# Mutations in a minibinder directed at an HNH endonuclease

A tyrosine in a surface loop is the most distinctive residue of this site on an HNH endonuclease. Around it lie two more tyrosines, several charged side chains, and a short helix leading into a proline-containing loop. The binder is a helical protein of 93 residues.

Target sequence: MNATDDGLEPLGEAPEVPAATVQLAERQTAGITAVRVLHRPTRYEYRGAPQYDCCHACSLMAAPRYVGYPCPTIRAIDEAGA

Starting design: NIIIGIVKIINKIRHRRLERRLDRLHDELERRQREAAAAAGDPEAGIAAVRRTPEMQRLAERFMNLLDNYSQQKRRDRRVIRRLERRARRAAQ

Predicted complex (target, then binder):
Amino acid sequence: MNATDDGLEPLGEAPEVPAATVQLAERQTAGITAVRVLHRPTRYEYRGAPQYDCCHACSLMAAPRYVGYPCPTIRAIDEAGA
Amino acid sequence: NIIIGIVKIINKIRHRRLERRLDRLHDELERRQREAAAAAGDPEAGIAAVRRTPEMQRLAERFMNLLDNYSQQKRRDRRVIRRLERRARRAAQ
């Protein structure tokens, strides 16, 4: 347009983030959230289990050993500021 | 209170049954890993390899799911007992 459109163009980079970029960011956020749910802190009430929070996903992969929370995966996410 | 005592006994029996199942799964996971370690030149490589098998993945899932469910059940059972005890104290006042 337009006066808004013809003589003055919007700064495409400054005011508009491309839809594909927003959708990617939303997918990445959902992915990190899913990882946090999977790697949730869990306290097990079993006699042989540790008396501290464990990472459920990491403990599943290491069974019958336990992995404490926060696990390396959660620590990496936290270090990144997520 | 007689009702609270009965609930505690029922809970104890259920918890013992679940613990025996957990112990069996734990021992089977350990046994298979020991066998893999003993059969391999590098014990840690043997353990890593057997853990990737579908059979071990299913066993590990079964153990950890039961462990998670058992832990939740124990917490729920404690909350129910606490609730019953509060009601009994209130009724006695």

All structures and changes in binding described here are computed, not measured. Each candidate is made from the working design, the best so far, and compared with it. Mutations, and residues not marked as the target's, belong to the binder. The loop tyrosine is the target's Y46.

Candidate 1 combines Q33E, M64F, K74L and A91R. Q33 hydrogen-bonds to the backbone of target A63, M64 rests against target Y44, H56, S59, L60 and A63, K74 lies against target E45, and A91 has no steady contact. The bottom line is poorer predicted binding. The complex has no reliable model, so new contacts cannot be read. Removing a positive charge beside target E45 may contribute, but no mutation is isolated.

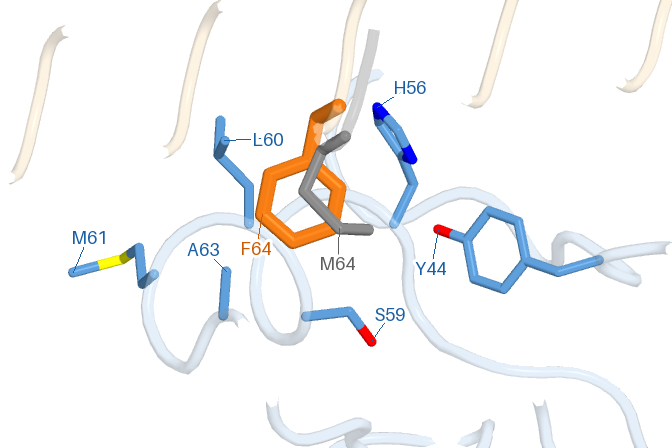
M64F near target Y44, H56, S59, L60 and A63, with the candidate overlaid on the earlier pose (old side chain gray, new orange, target residues blue). The close-ups each come from a single predicted structure, whose polar contacts are dashed; the text goes by what most predictions agree on, which may be fewer bonds.

Candidate 2 carries L29I, S71R and K74E. L29 touches target P64, while S71 and K74 both contact target E45. S71 also hydrogen-bonds to that residue's backbone and touches target Y44. Following these mutations, the complex is predicted to be far less stable. Its geometry is uncertain. Arginine may be too large for the serine's place, and E74 may repel target E45.

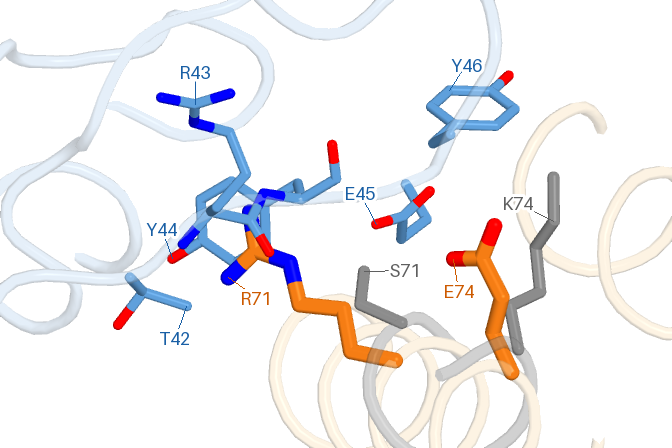
S71R and K74E near target R43, Y44, E45 and Y46, overlaid on the earlier pose.

Candidate 3 has the single mutation A60V, at a helix 3 alanine that only grazes target L60 and A63. Modelling suggests much poorer binding. No dependable arrangement emerges, and such light contacts do not explain the loss. Valine is bulkier and less suited to helices than alanine, so crowding or local distortion is possible.

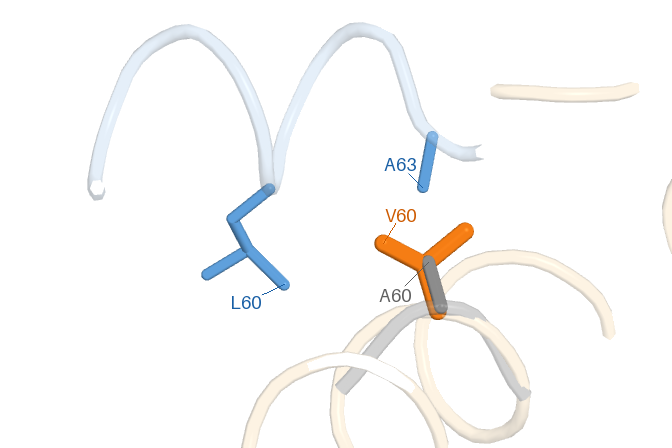
A60V beside target L60 and A63, overlaid on the earlier pose.

Candidate 4 introduces D23M, L29F and R51E. D23 hydrogen-bonds to target Y46 and forms a salt bridge with target R47. L29 touches target P64, and R51 bonds to the backbone of target A62, near the like charge of target R65. Carrying these mutations, the design is predicted to be a far weaker binder. Its placement is unresolved. Methionine cannot reproduce the aspartate's polar interactions, a loss that may outweigh any relief of repulsion at position 51.

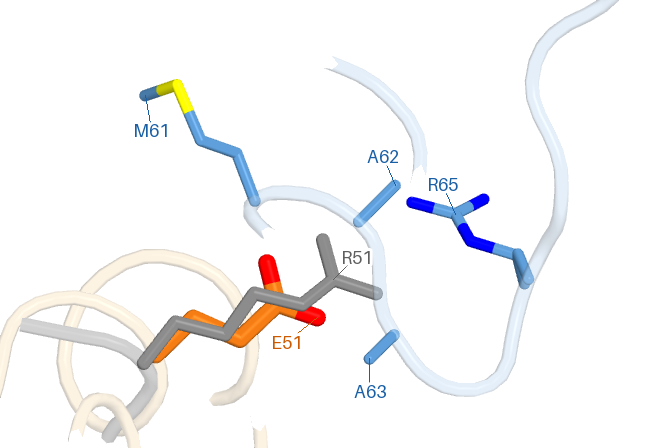
R51E near target M61, A62, A63 and R65, overlaid on the earlier pose.

Candidate 5 contains H26P, E30V, S71G and R75I. H26 and E30 lie against target P64, while S71 and R75 hydrogen-bond to the backbone of target E45 and R43, respectively. Once these mutations are made, the binder is expected to grip much more loosely. No trustworthy complex results. Proline and glycine both tend to destabilize helices, and neither G71 nor I75 has a side chain able to hydrogen-bond, so several causes are plausible.

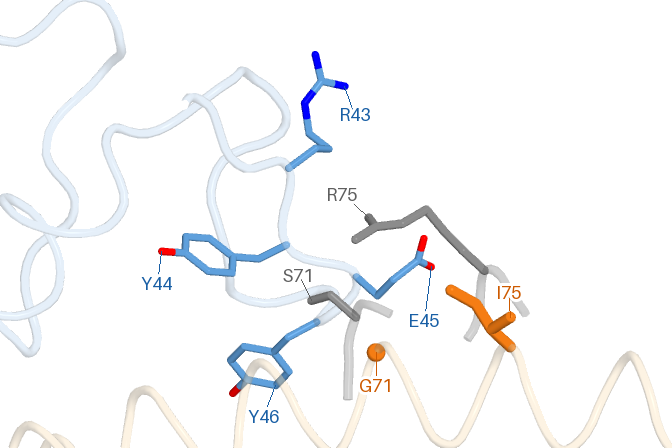
S71G and R75I with target R43, Y44, E45 and Y46.

Candidate 6 combines Q33S, E61D and F63E. Q33 bonds to the backbone of target A63, E61 brushes target L60, and F63 rests on target P64. The predicted result is far poorer binding. The model cannot place the binder with confidence. Exchanging an aromatic ring for a charge at a nonpolar contact is one likely cost.

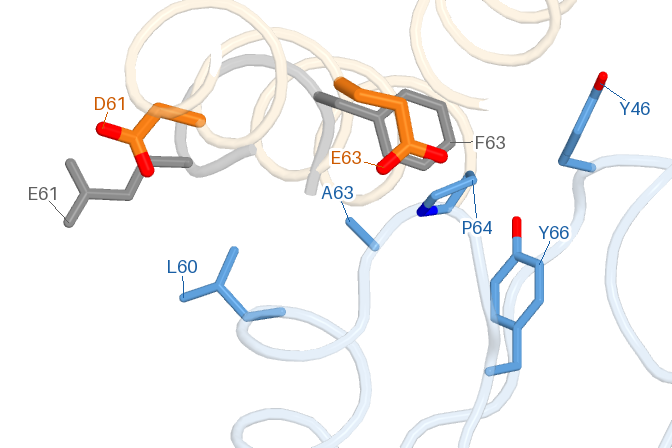
F63E and E61D with target Y46, L60, A63, P64 and Y66.

Candidate 7 makes one mutation, M56Y, at a helix 3 methionine with no steady target contact. Following it, the computed complex is more stable, and this becomes the working design. Y56 hydrogen-bonds to the backbone of target A63. Elsewhere, D23 gains a backbone hydrogen bond with target Y46, and F63 leaves target P64. The long, rigid tyrosine probably helps by bringing a hydroxyl within reach of the target's main chain.

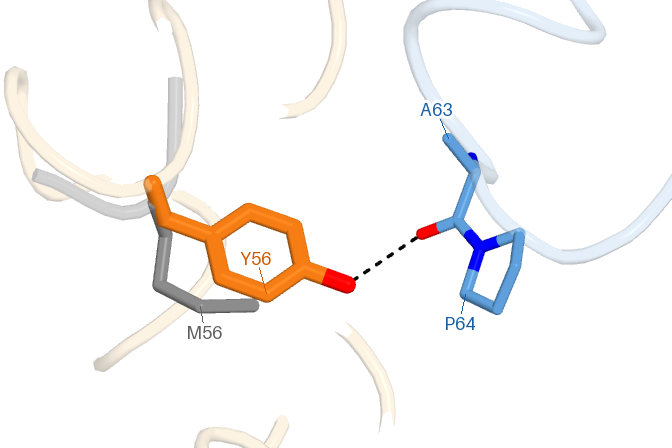
M56Y beside target A63 and P64.

Candidate 8 carries E19D, D23Y, L29I and R51I. D23 bonds to target Y46 and pairs with target R47, and L29 touches target P64. E19 only skims target Y46, as R51 now does target M61 and A62. Modelling suggests far poorer binding. The binder has no well-defined position. As in candidate 4, losing the aspartate's charge pair is a possible cause, confounded by the other mutations.

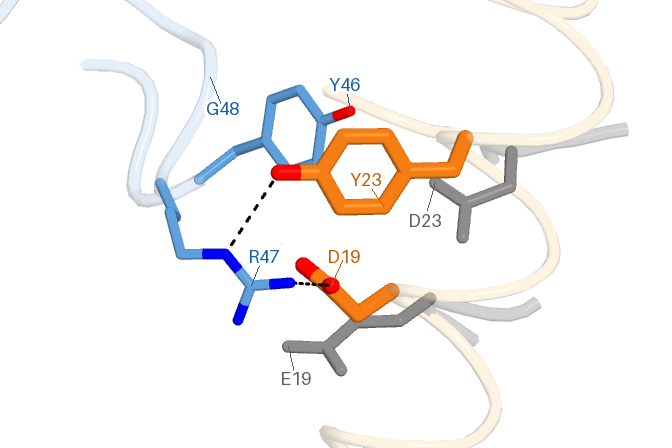
D23Y and E19D with target Y46, R47 and G48.

Candidate 9 tests M64F alone. In the working design, M64 sits against target Y44, S59, L60 and A63. Carrying phenylalanine, the design is predicted to bind about as well as before, and the mutation is not retained. F64 keeps those contacts and reaches target P64 and Y66, while H26 loses touch with target P64. The patch appears to accommodate a ring, with gain and loss perhaps cancelling.

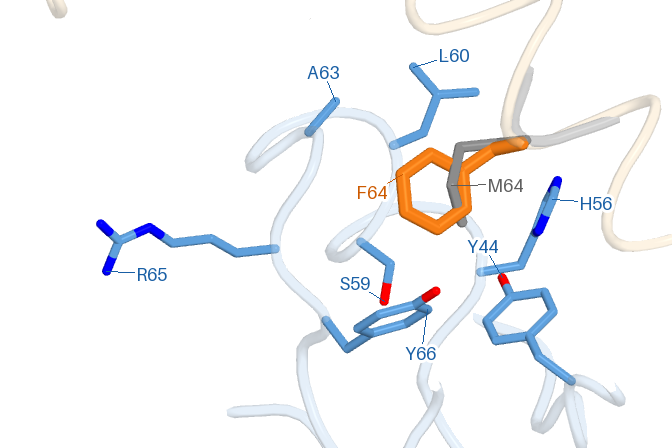
M64F among target Y44, H56, S59, L60, A63, R65 and Y66.

Candidate 10 introduces L29I, F63K and L67I. L29 touches target P64, F63 now lies against target Y46, and L67 nestles among target Y44, Y46 and Y66. Once these mutations are made, the expected grip is far looser. No credible model of the complex is obtained. Lysine removes an aromatic contact, and isoleucine, branched close to the backbone, may fit the tyrosine cluster less well than leucine.

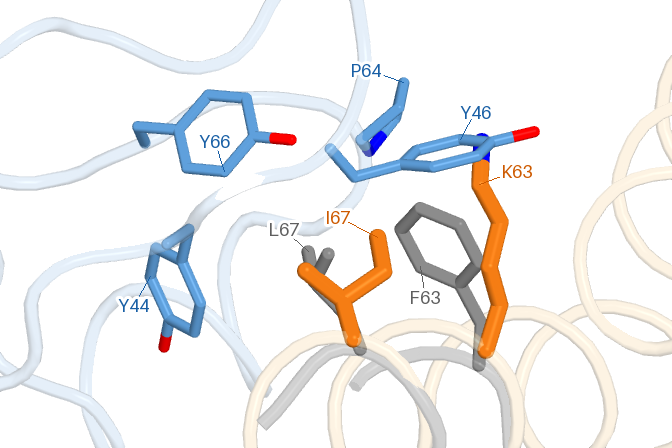
L67I and F63K with target Y44, Y46, P64 and Y66.

Candidate 11 contains I13R, L59I and D68E. I13 and L59 have no steady target contacts, whereas D68 forms a salt bridge with target R40 and touches target H56. The bottom line is improved predicted binding, and all three mutations enter the working design. E68 preserves both interactions and also reaches target T42, while R13 and I59 remain out of steady contact. Glutamate's extra length is a plausible explanation, though indirect effects of the other two cannot be excluded.

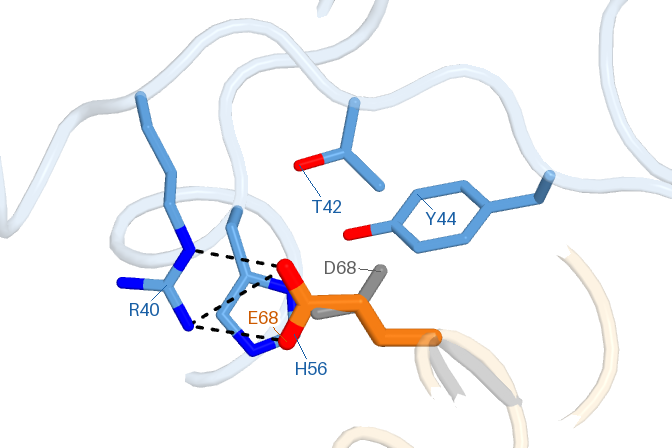
D68E with target R40, T42, Y44 and H56.

Candidate 12 has the single mutation Q33A. By this stage Q33 makes only marginal contact with target A63 and P64. Following the mutation, the complex is predicted to be less stable. A33 has no steady target contact. A longer side chain may usefully cover this edge of the interface, but so faint a contact is an incomplete explanation.

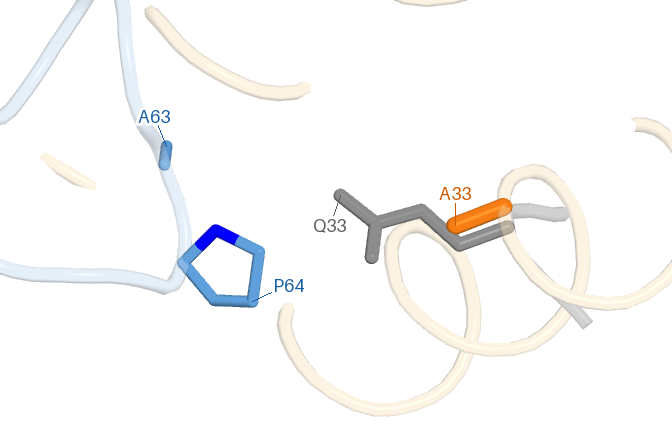
Q33A near target A63 and P64.

Candidate 13 combines E19M, Y56I and E61D. E19 grazes target Y46, Y56 bonds to the backbone of target A63, and E61 rests on target L60. Modelling suggests much poorer binding. M19 and H26 gain contact with target Y46, and Q33 bonds to the backbone of target A63. However, I56 loses steady contact, D61 only brushes target L60, D23 loses its backbone bond with target Y46, and L29 leaves target P64. Given candidate 7, removal of the tyrosine is a likely contributor.

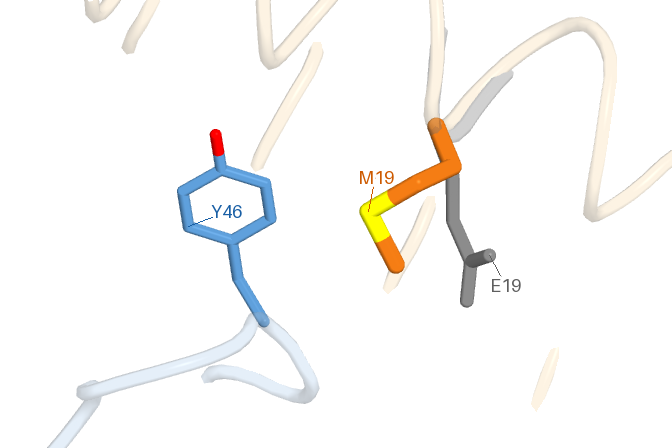
E19M beside target Y46.

Candidate 14 carries Q33L, E61R, M64F and K74R. Q33 skims target A63 and P64, E61 touches target L60, M64 sits against target Y44, S59, L60 and A63, and K74 lies against target E45. Carrying these mutations, the design is predicted to be a stronger binder, and it becomes the working design. R74 adds a salt bridge with target E45, F64 extends to target P64 and Y66, and L33 and R61 keep their predecessors' contacts. R51 gains a bond to the backbone of target A63, while L29 leaves target P64. Since M64F alone is neutral on an earlier background, the new charge pair may matter, but credit belongs to the set.

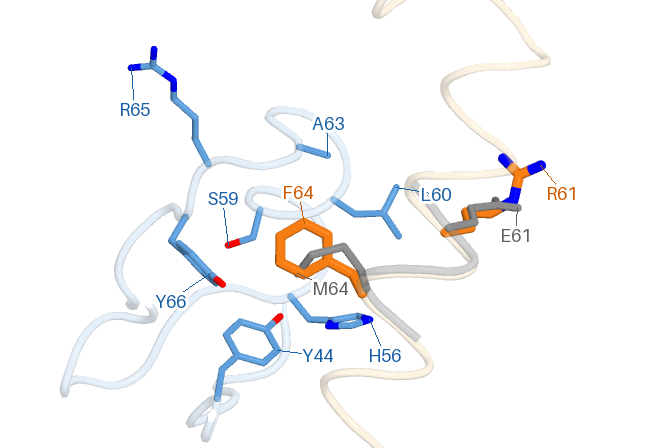
M64F and E61R with target Y44, H56, S59, L60, A63, R65 and Y66.

Candidate 15 introduces D23T, L33K and N65D. D23 bonds to target Y46 and pairs with target R47, L33 grazes target A63 and P64, and N65 hydrogen-bonds to target H56. Once these mutations are made, the binder is expected to grip far more loosely. T23 retains the hydrogen bonds but loses the salt bridge, and K33 and D65 keep the earlier contacts. H26 newly touches target P64, and Y70 touches target E45. The missing charge pair is the most visible possible cause, though it is not isolated.

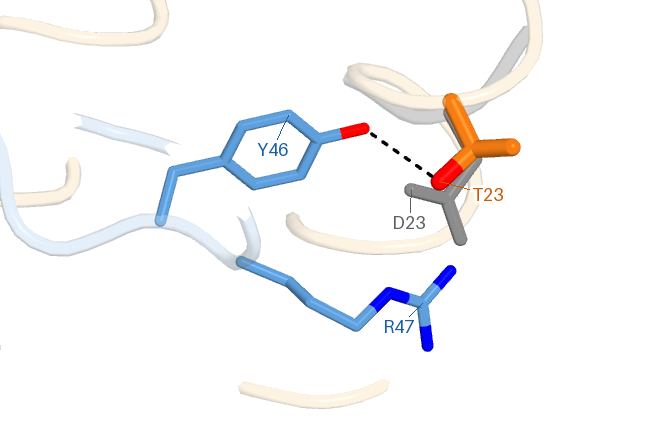
D23T with target Y46 and R47.

Candidate 16 contains E30Q, R61L and F64Y. E30 rests on target P64, R61 touches target L60, and F64 fills the patch between target Y44, L60 and Y66. The predicted result is far poorer binding. Q30 only brushes target P64, L61 stays on target L60, and Y70 gains contact with target E45. Y64 keeps the ring's contacts and adds hydrogen bonds to the backbone of target P64 and R65. These contacts do not explain the loss, although burying a hydroxyl can cost more than its bonds return.

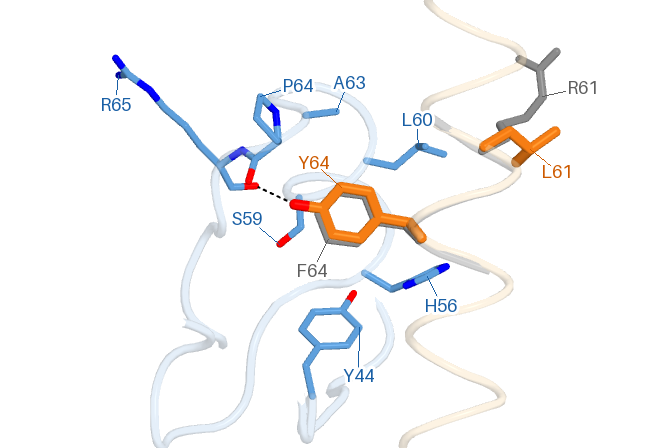
F64Y and R61L with target Y44, H56, S59, L60, A63, P64 and R65.

The best design overall is candidate 14, which differs from the start by I13R, Q33L, M56Y, L59I, E61R, M64F, D68E and K74R. It is predicted to bind far better than the starting design, and its interface is modelled with confidence.

Final design: NIIIGIVKIINKRRHRRLERRLDRLHDELERRLREAAAAAGDPEAGIAAVRRTPEYQRIARRFFNLLENYSQQRRRDRRVIRRLERRARRAAQ

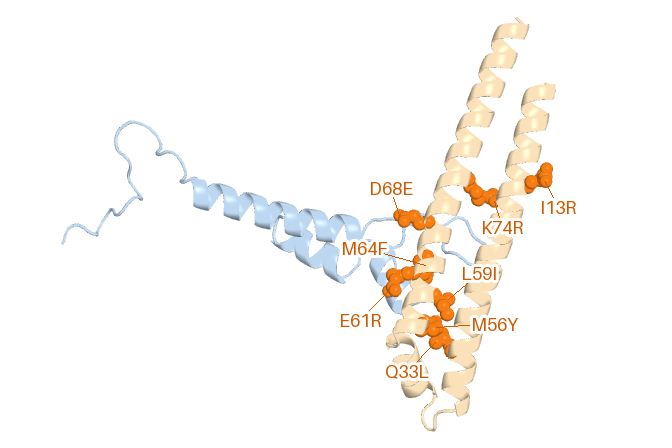
The final complex, with the target pale blue, the binder pale orange and side chains that differ from the start as orange spheres.

The predictions favor a nonpolar center supplied mainly by binder helix 3. Position 64 suits methionine or phenylalanine against target Y44, S59, L60 and A63. Binder L67 sits among the target's three tyrosines, and F63 and L22 lie against target Y46.

Around that center, the predictions favor complementary charges: binder D23 opposite target R47, E68 opposite target R40, and arginines at 74, 75 and 78 around target E45. Binder Y56, S71, R51 and R75 hydrogen-bond to the target's backbone, and N65 to target H56. Of these, the tyrosine at 56 has the clearest support, since it improves predicted binding on its own.

Single mutations argue against valine at binder position 60 and alanine at 33. Combined mutations suggest, less firmly, avoiding loss of the acid at 23, a charge at 63, replacement of the small serine at 71, loss of the positive charge at 74, and proline or glycine within the contacting helices. Added contacts alone do not ensure better predicted binding.